# Minibinder mutations at the helix and strand surface of an AsnC-type protein

The target was an HTH AsnC-type domain-containing protein. Its site comprised a helical surface, hydrophobic in the middle and charged at the edges, beside an exposed β-strand and the loop that follows it.

Target sequence: MRKIMSEDTLTPTDITLLTLLQQDARTTNQALAEAVNLSPSPCWRKVKKLEEDKVILGYHAALDRRKIGLGVMVFVRVSIDSHSEAQARRFEQEVMELENVVACYSIGGDADFLLQVVSRDLDAYAEFAMSVLRRLPGIKEMQSMFVLKEIKPFQTLPVSSPAAGRH

Starting binder sequence: DDDDRRRRRIDIEAQLILTNDDDDEEDEAQLAVVKALFRAVYAIGKRALERGNYNVQAELRLLVLDARRRRRRRR

Here is the predicted structure of the unmutated complex.
């Protein structure tokens, strides 16, 4: 009988490691190990398991979009021709290739997709909308909703300890 | 007190109908109109925020007509 892992849920150690790594991914393995009262080798293995299990999807630098020249951000509600399931699939595939679309969601309501788009300025966004977005498969309508102020930009995901609610 | 009465919601919406064809001159004309509308909508929204009115939405709706709109002439 193969041993079925009872460890497919996050332990308190896992939650601490994830919390620290989300706050600063450059945190050293030694600092992580100290935080969870492990020696470096077992700590390193726990982090590797979180990576192998795809709990940690990867590590990326967080950038200030304005300092890299992306001064405009737009959310775009898109409606496509509902008569063509093949066009919806093609739409999704083409959107995946667009660098300036930093996120795309299938949503409910009277729109089919929500895109998050960044561009250098308003003129560049207009050019992108007209030359690229307008020509996406099946497109019927684009509603551009300009971000005027980022009050709470995306940050980290909350990680709850199953056992931390006491003490 | 007067500031409270001036804090009405500002919805900045515009709608433009676009054709999805390959006419380069029409594309350039449409682009110029779209740029002007984006600038106007954005400027109004930013101005409202600068005056402390956070009850503002700035959006523009573009409707894209199928280039085969001539399907109504199928005969």

In the 75-residue starting binder, strand 2 paired with the target strand spanning Lys140 to Phe146. Binder helix 1 lay across target Ala126, Met130, Phe146 and Leu148, while strand 1 reached target Arg134. All structures and changes in binding were computed, and none was checked by experiment. Each mutant was made from the best binder so far, called the reference, and compared with it.

## Helix 1 and the paired strand

The first mutation, Phe38Met, replaced a helix 1 ring that rested against target Tyr125, Ala126 and Phe146. Predicted affinity increased, and this mutant became the reference. Methionine kept the same partners and binder Leu60 gained contact with target Phe146, although binder Asp22 and Gln30 lost their contacts. A flexible side chain may have let the helix and strand settle better around Phe146.

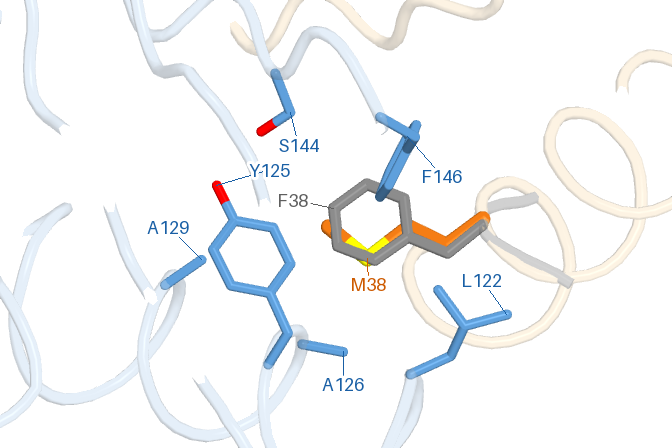
Phe38Met near target Tyr125, Ala126 and Phe146, with the old side chain gray, the new one orange and target residues blue. Dashes in these pictures mark polar contacts in a single prediction; only those that persist from model to model count as bonds in the text.

Tyr42Ser, Leu49Ala, Glu59Ala and Leu63Met were combined next. Tyr42 had touched target Leu122, Phe146 and Leu148, and Leu49 had met Leu148 and Lys149. Glu59 had hydrogen-bonded to target Gln143, and Leu63 lay against Glu141. The mutant was predicted to bind far worse, and its complex could not be modelled reliably. Shrinking residues 42 and 49 plausibly stripped cover from the hydrophobic patch.

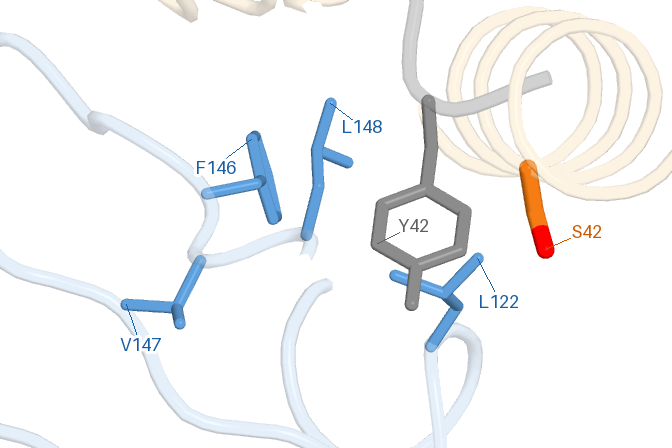
The site of Tyr42Ser, with target Leu122, Phe146 and Leu148.

Another mutant carried Asp21Glu, Ala58Gly, Arg61Lys and Leu62Lys. Asp21 had no lasting partner. Ala58 and Leu62 had made backbone hydrogen bonds to target Phe146 and Met142, respectively, and Arg61 a salt bridge to Glu141. Predicted affinity decreased sharply. The binder shifted and those bonds disappeared, with Lys62 now beside target Gln143 and Met145. A flexible glycine and a charge in place of leucine may together have unsettled the strand pairing.

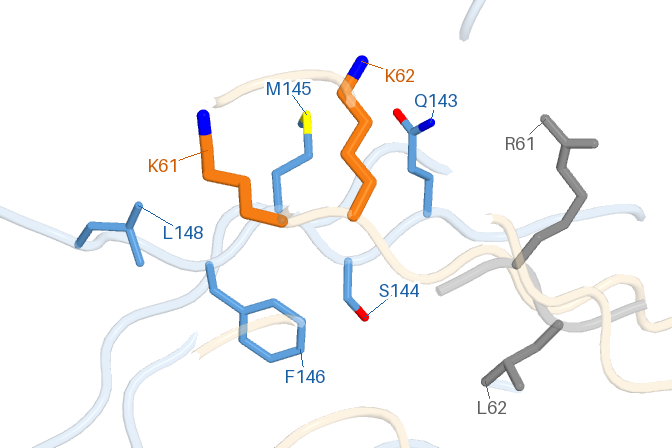
Leu62Lys and Arg61Lys near target Gln143, Ser144, Met145 and Phe146, with the old binder overlaid on the new pose.

Tyr54Ala, Leu62Glu, Leu63Pro and Arg73Ala followed. Tyr54 had only grazed target Lys149 and Arg73 had no steady partner, whereas Leu62 and Leu63 lay against target Met142 and Glu141. The set was predicted to weaken binding greatly. Glu62 kept the backbone bond to Met142 but lost the packing, and Pro63 scarcely reached the target. Glutamate probably suited the nonpolar methionine poorly, and proline tends to distort strands.

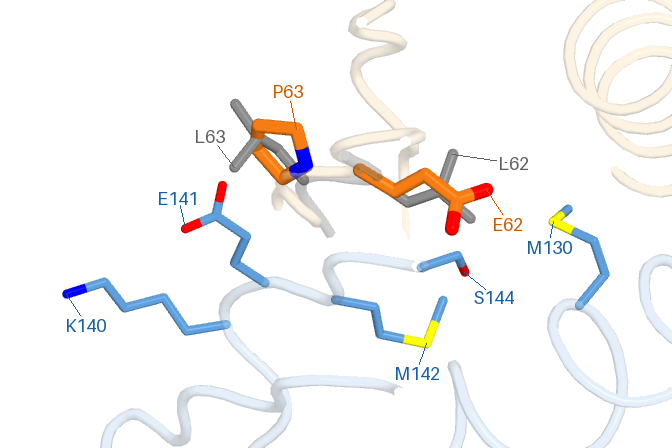
Leu62Glu and Leu63Pro beside target Lys140, Glu141 and Met142.

## The flanks of the hydrophobic patch

Gly45Phe placed a ring on helix 1 where glycine had only brushed target Leu148. The mutant was a poorer predicted binder. Phe45 did reach Leu148, but binder Lys46 lost its hold on that residue, and binder Ala58 lost its backbone bond to target Phe146. The ring probably crowded this end of the interface.

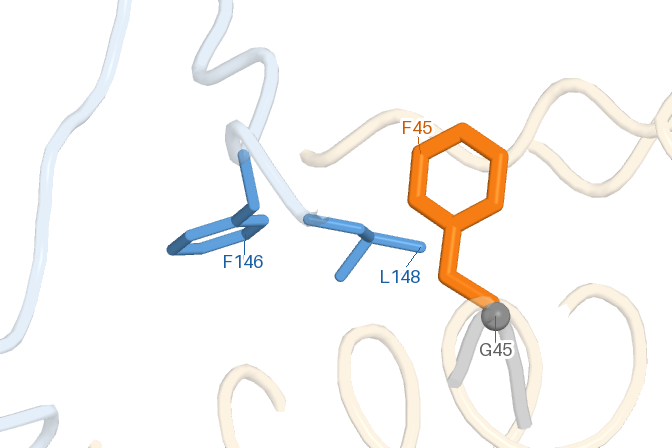
Gly45Phe beside target Phe146 and Leu148.

Leu18Phe, Asp27Glu, Leu62His and Leu63Ile were tested together. Leu18 had touched target Met130 and Arg134, Asp27 had formed salt bridges with Arg134 and Arg135, and the strand 2 leucines had met Met142 and Glu141. Predicted affinity decreased. Each new residue kept its predecessor's partners, and only binder Val64 lost packing, against target Lys140. The contacts offered little explanation.

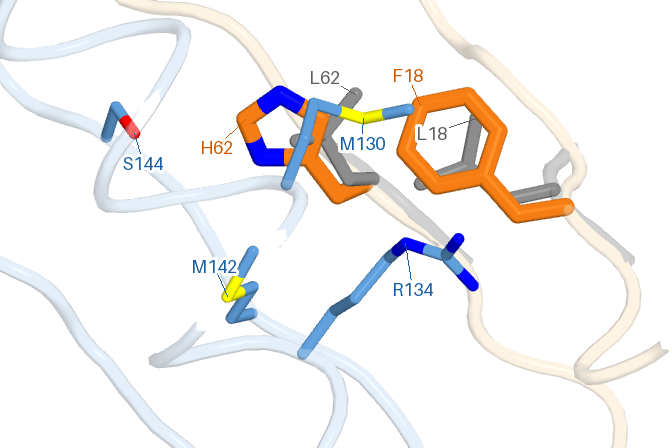
Leu62His and Leu18Phe with target Met130, Arg134 and Met142.

Arg39Phe replaced a helix 1 arginine that formed a salt bridge with target Asp123. Predicted binding was essentially unchanged, and the reference was retained. Phe39 only skimmed target Leu122, while binder Asp22 regained a salt bridge to target Arg135 and binder Lys35 reached Ala126. The Asp123 bridge therefore seemed dispensable, or its loss was offset.

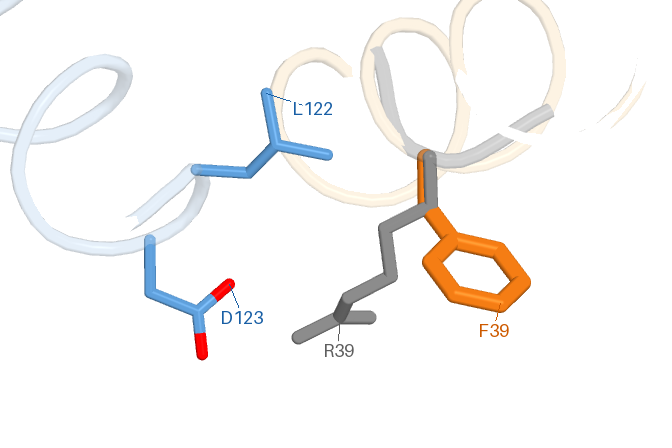
Arg39Phe near target Leu122 and Asp123.

## Strand 1 and its adjoining loop

Leu18Val shortened the strand 1 side chain lying against target Met130 and Arg134. It was predicted to strengthen binding and was carried forward. Val18 touched only Met130, but binder Asn20 gained a hydrogen bond to the target Arg134 backbone, and binder Gln30 returned to Met130. The smaller, strand-favoring valine may have allowed its neighbors a closer approach.

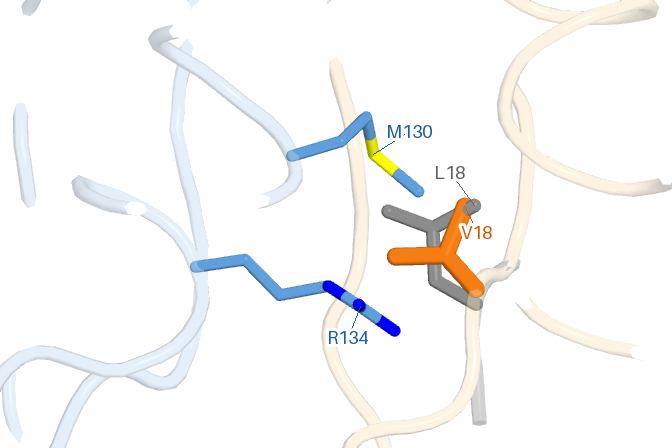
Leu18Val with target Met130 and Arg134.

Asn20Phe then replaced the loop residue that lay against target Arg134 and bonded to its backbone. This mutant was predicted to bind worse. Phe20 rested against target Arg135 instead, without the hydrogen bond. A bulky ring may have fitted this polar edge poorly.

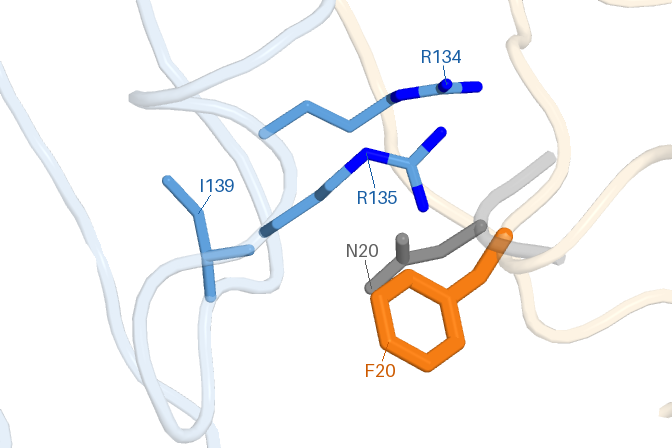
Asn20Phe near target Arg134 and Arg135.

## The helix face and its neighbors

Asn20Thr, Met38Trp, Tyr42Met and Arg61Phe altered the link to target Arg134, the helix residues over target Phe146 and the salt bridge to target Glu141. Predicted affinity fell steeply. Thr20 made only glancing contact, and Phe61 met target Gln143 instead of Glu141. Met42 kept the tyrosine's partners, but Trp38 traded target Tyr125 and Ala126 for Leu122. Tryptophan may have been too large, although the lost polar bonds could also have contributed.

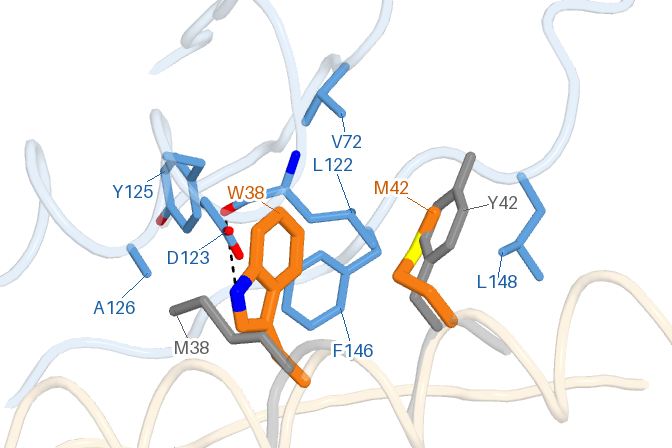
Met38Trp and Tyr42Met among target Leu122, Tyr125, Ala126, Phe146 and Leu148.

The next set was Asn20Glu, Lys35Asn, Val41Ile and Leu62Lys. Asn20 had bonded to target Arg134, Lys35 had formed a salt bridge with Glu127, and Val41 and Leu62 had touched Phe146 and Met142, respectively. The result was a much poorer predicted binder, with no dependable binding arrangement. Removing the lysine's charge and again putting a charge at position 62 were plausible causes.

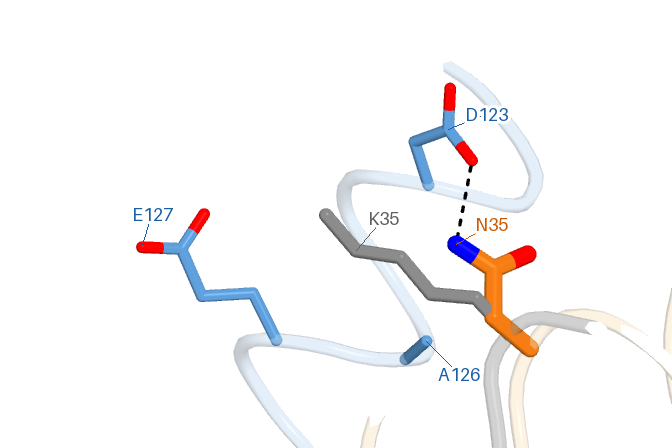
The site of Lys35Asn, with target Asp123, Ala126 and Glu127.

Leu37Ala, Tyr42Phe, Lys46Met and Glu59Ser were introduced together. Leu37 had no steady partner, and Tyr42 covered target Leu122, Phe146 and Leu148. Lys46 touched Leu148 and bonded to its backbone, while Glu59 bonded to target Gln143 and touched Met145. The mutant was predicted to bind better and became the reference. Phe42 kept the ring's contacts, Met46 stayed against Leu148 without the hydrogen bond, and Ser59 retained the Gln143 bond while adding packing there. Less polar side chains around Leu148 may have helped, but no mutation could be credited individually.

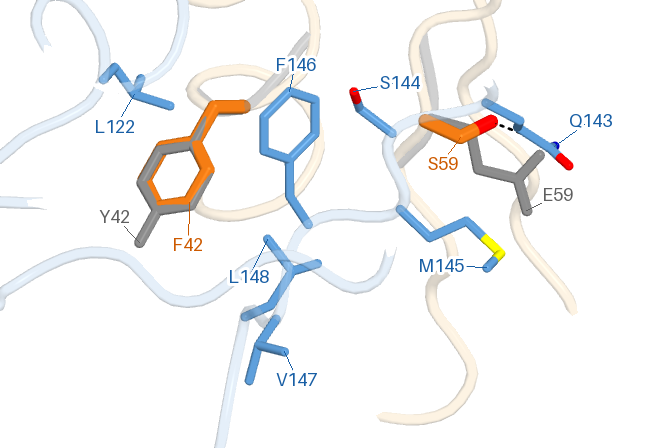
Tyr42Phe and Glu59Ser with target Leu122, Gln143, Met145, Phe146 and Leu148.

Asn20Val, Met38His, Phe42Tyr and Gly45Ala changed the hydrogen bond donor to target Arg134, the residues covering target Phe146 and the glycine near target Leu148. Predicted affinity stayed about level, so the reference stood. His38 and Tyr42 kept the existing partners, Val20 lay against target Arg134 and Arg135, and Ala45 reached Leu148. Positions 20 and 45 apparently tolerated small nonpolar groups, and the Asn20 bond was not essential here, though gains and losses may have cancelled.

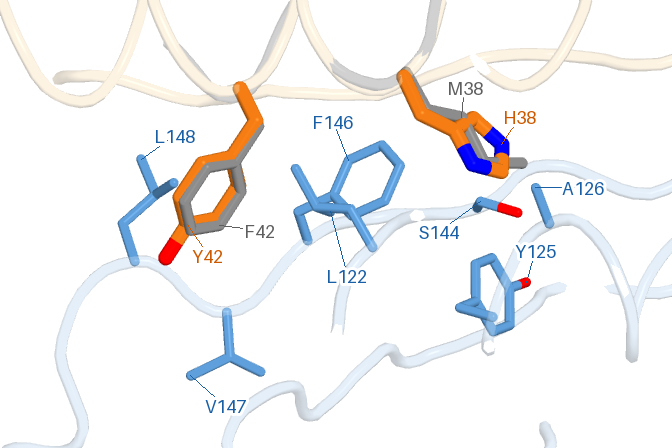
Met38His and Phe42Tyr among target Leu122, Tyr125, Ala126, Phe146 and Leu148.

Met38Leu, Met46Ser, Leu49Thr and Ala58Phe were also combined. Met38 had touched target Tyr125, Ala126 and Phe146, and the others had all met target Leu148. These mutations were predicted to weaken binding substantially. Leu38 lost Tyr125, Ser46 lost steady contact, and Thr49 hardly reached Leu148. Phe58 kept the alanine's contacts, but binder Val41 and Ser59 lost packing and a hydrogen bond, respectively. Thinner cover over Leu148 and crowding at position 58 were likely contributors.

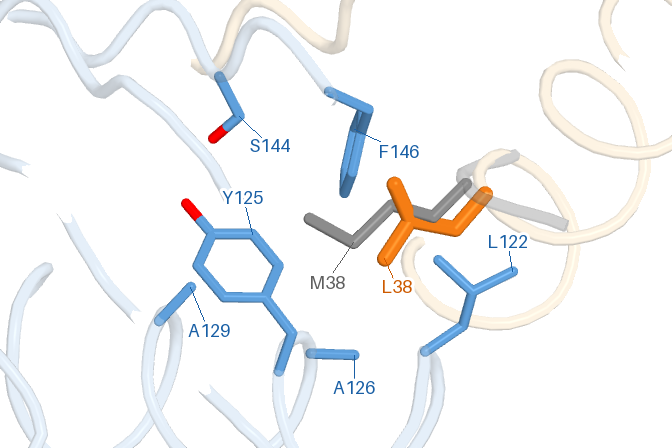
Met38Leu near target Tyr125, Ala126 and Phe146.

Lys35Gln, Tyr54Leu, Ala58Leu and Ser59Thr formed a further mutant. Lys35 had paired with target Glu127, Ala58 had touched Leu148 and Ser59 had bonded to Gln143, while Tyr54 had no lasting partner. Predicted affinity decreased. Gln35 exchanged the salt bridge for a hydrogen bond to the target Asp123 backbone, and Thr59 lost the Gln143 bond. Leu58 added packing against target Phe146, but binder Val41 and Phe42 lost theirs, and Met46 left target Leu148. The larger residue 58 may have pushed the helix away.

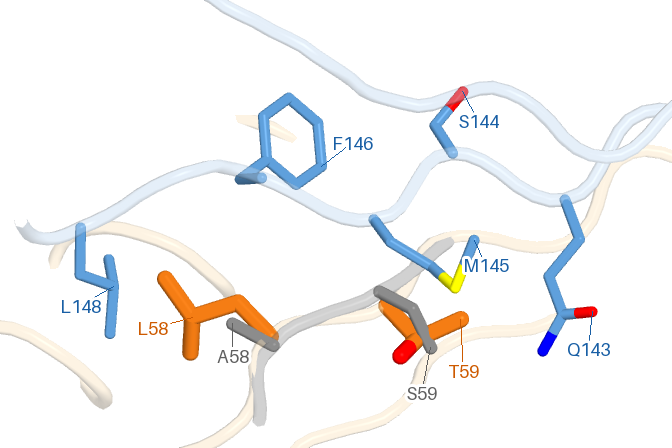
Ala58Leu and Ser59Thr with target Gln143, Met145, Phe146 and Leu148.

## The interface as a whole

The best design carried Leu18Val, Leu37Ala, Phe38Met, Tyr42Phe, Lys46Met and Glu59Ser. It was predicted to bind far better than the starting binder, and its interface was modelled with confidence.

Final binder sequence: DDDDRRRRRIDIEAQLIVTNDDDDEEDEAQLAVVKAAMRAVFAIGMRALERGNYNVQASLRLLVLDARRRRRRRR

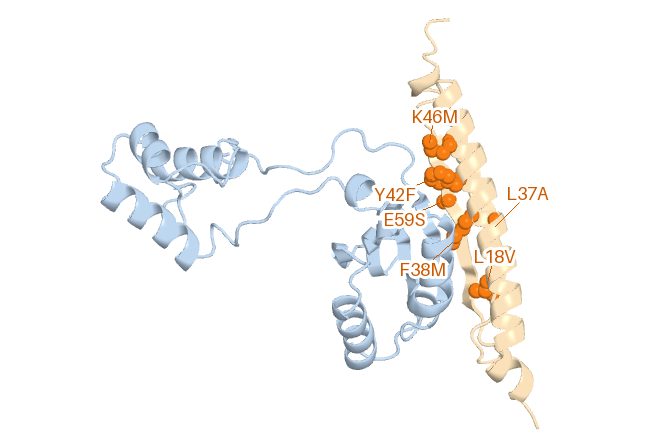
The final complex, with the target pale blue, the binder pale orange and side chains that differ from the start as orange spheres.

The predictions favored a binder strand paired along target Lys140 to Phe146, with a small alanine at binder position 58 and leucine at 62 against target Met142. Over the target's hydrophobic patch, they favored flexible methionine at binder position 38, an aromatic ring at 42, and nonpolar side chains at 46 and 49 long enough to reach target Leu148. Compact valine suited position 18 beside target Met130. At the edges, the preferred design kept Asp27 against target Arg134 and Arg135, Lys35 against Glu127 and Arg61 against Glu141, with Asn20 and Ser59 supplying hydrogen bonds.

The predictions disfavored phenylalanine at binder positions 20 and 45. On the less direct evidence of combined mutations, they also argued against glycine or bulk at 58, charge at 62, proline at 63, and short replacements at 42, 46 and 49.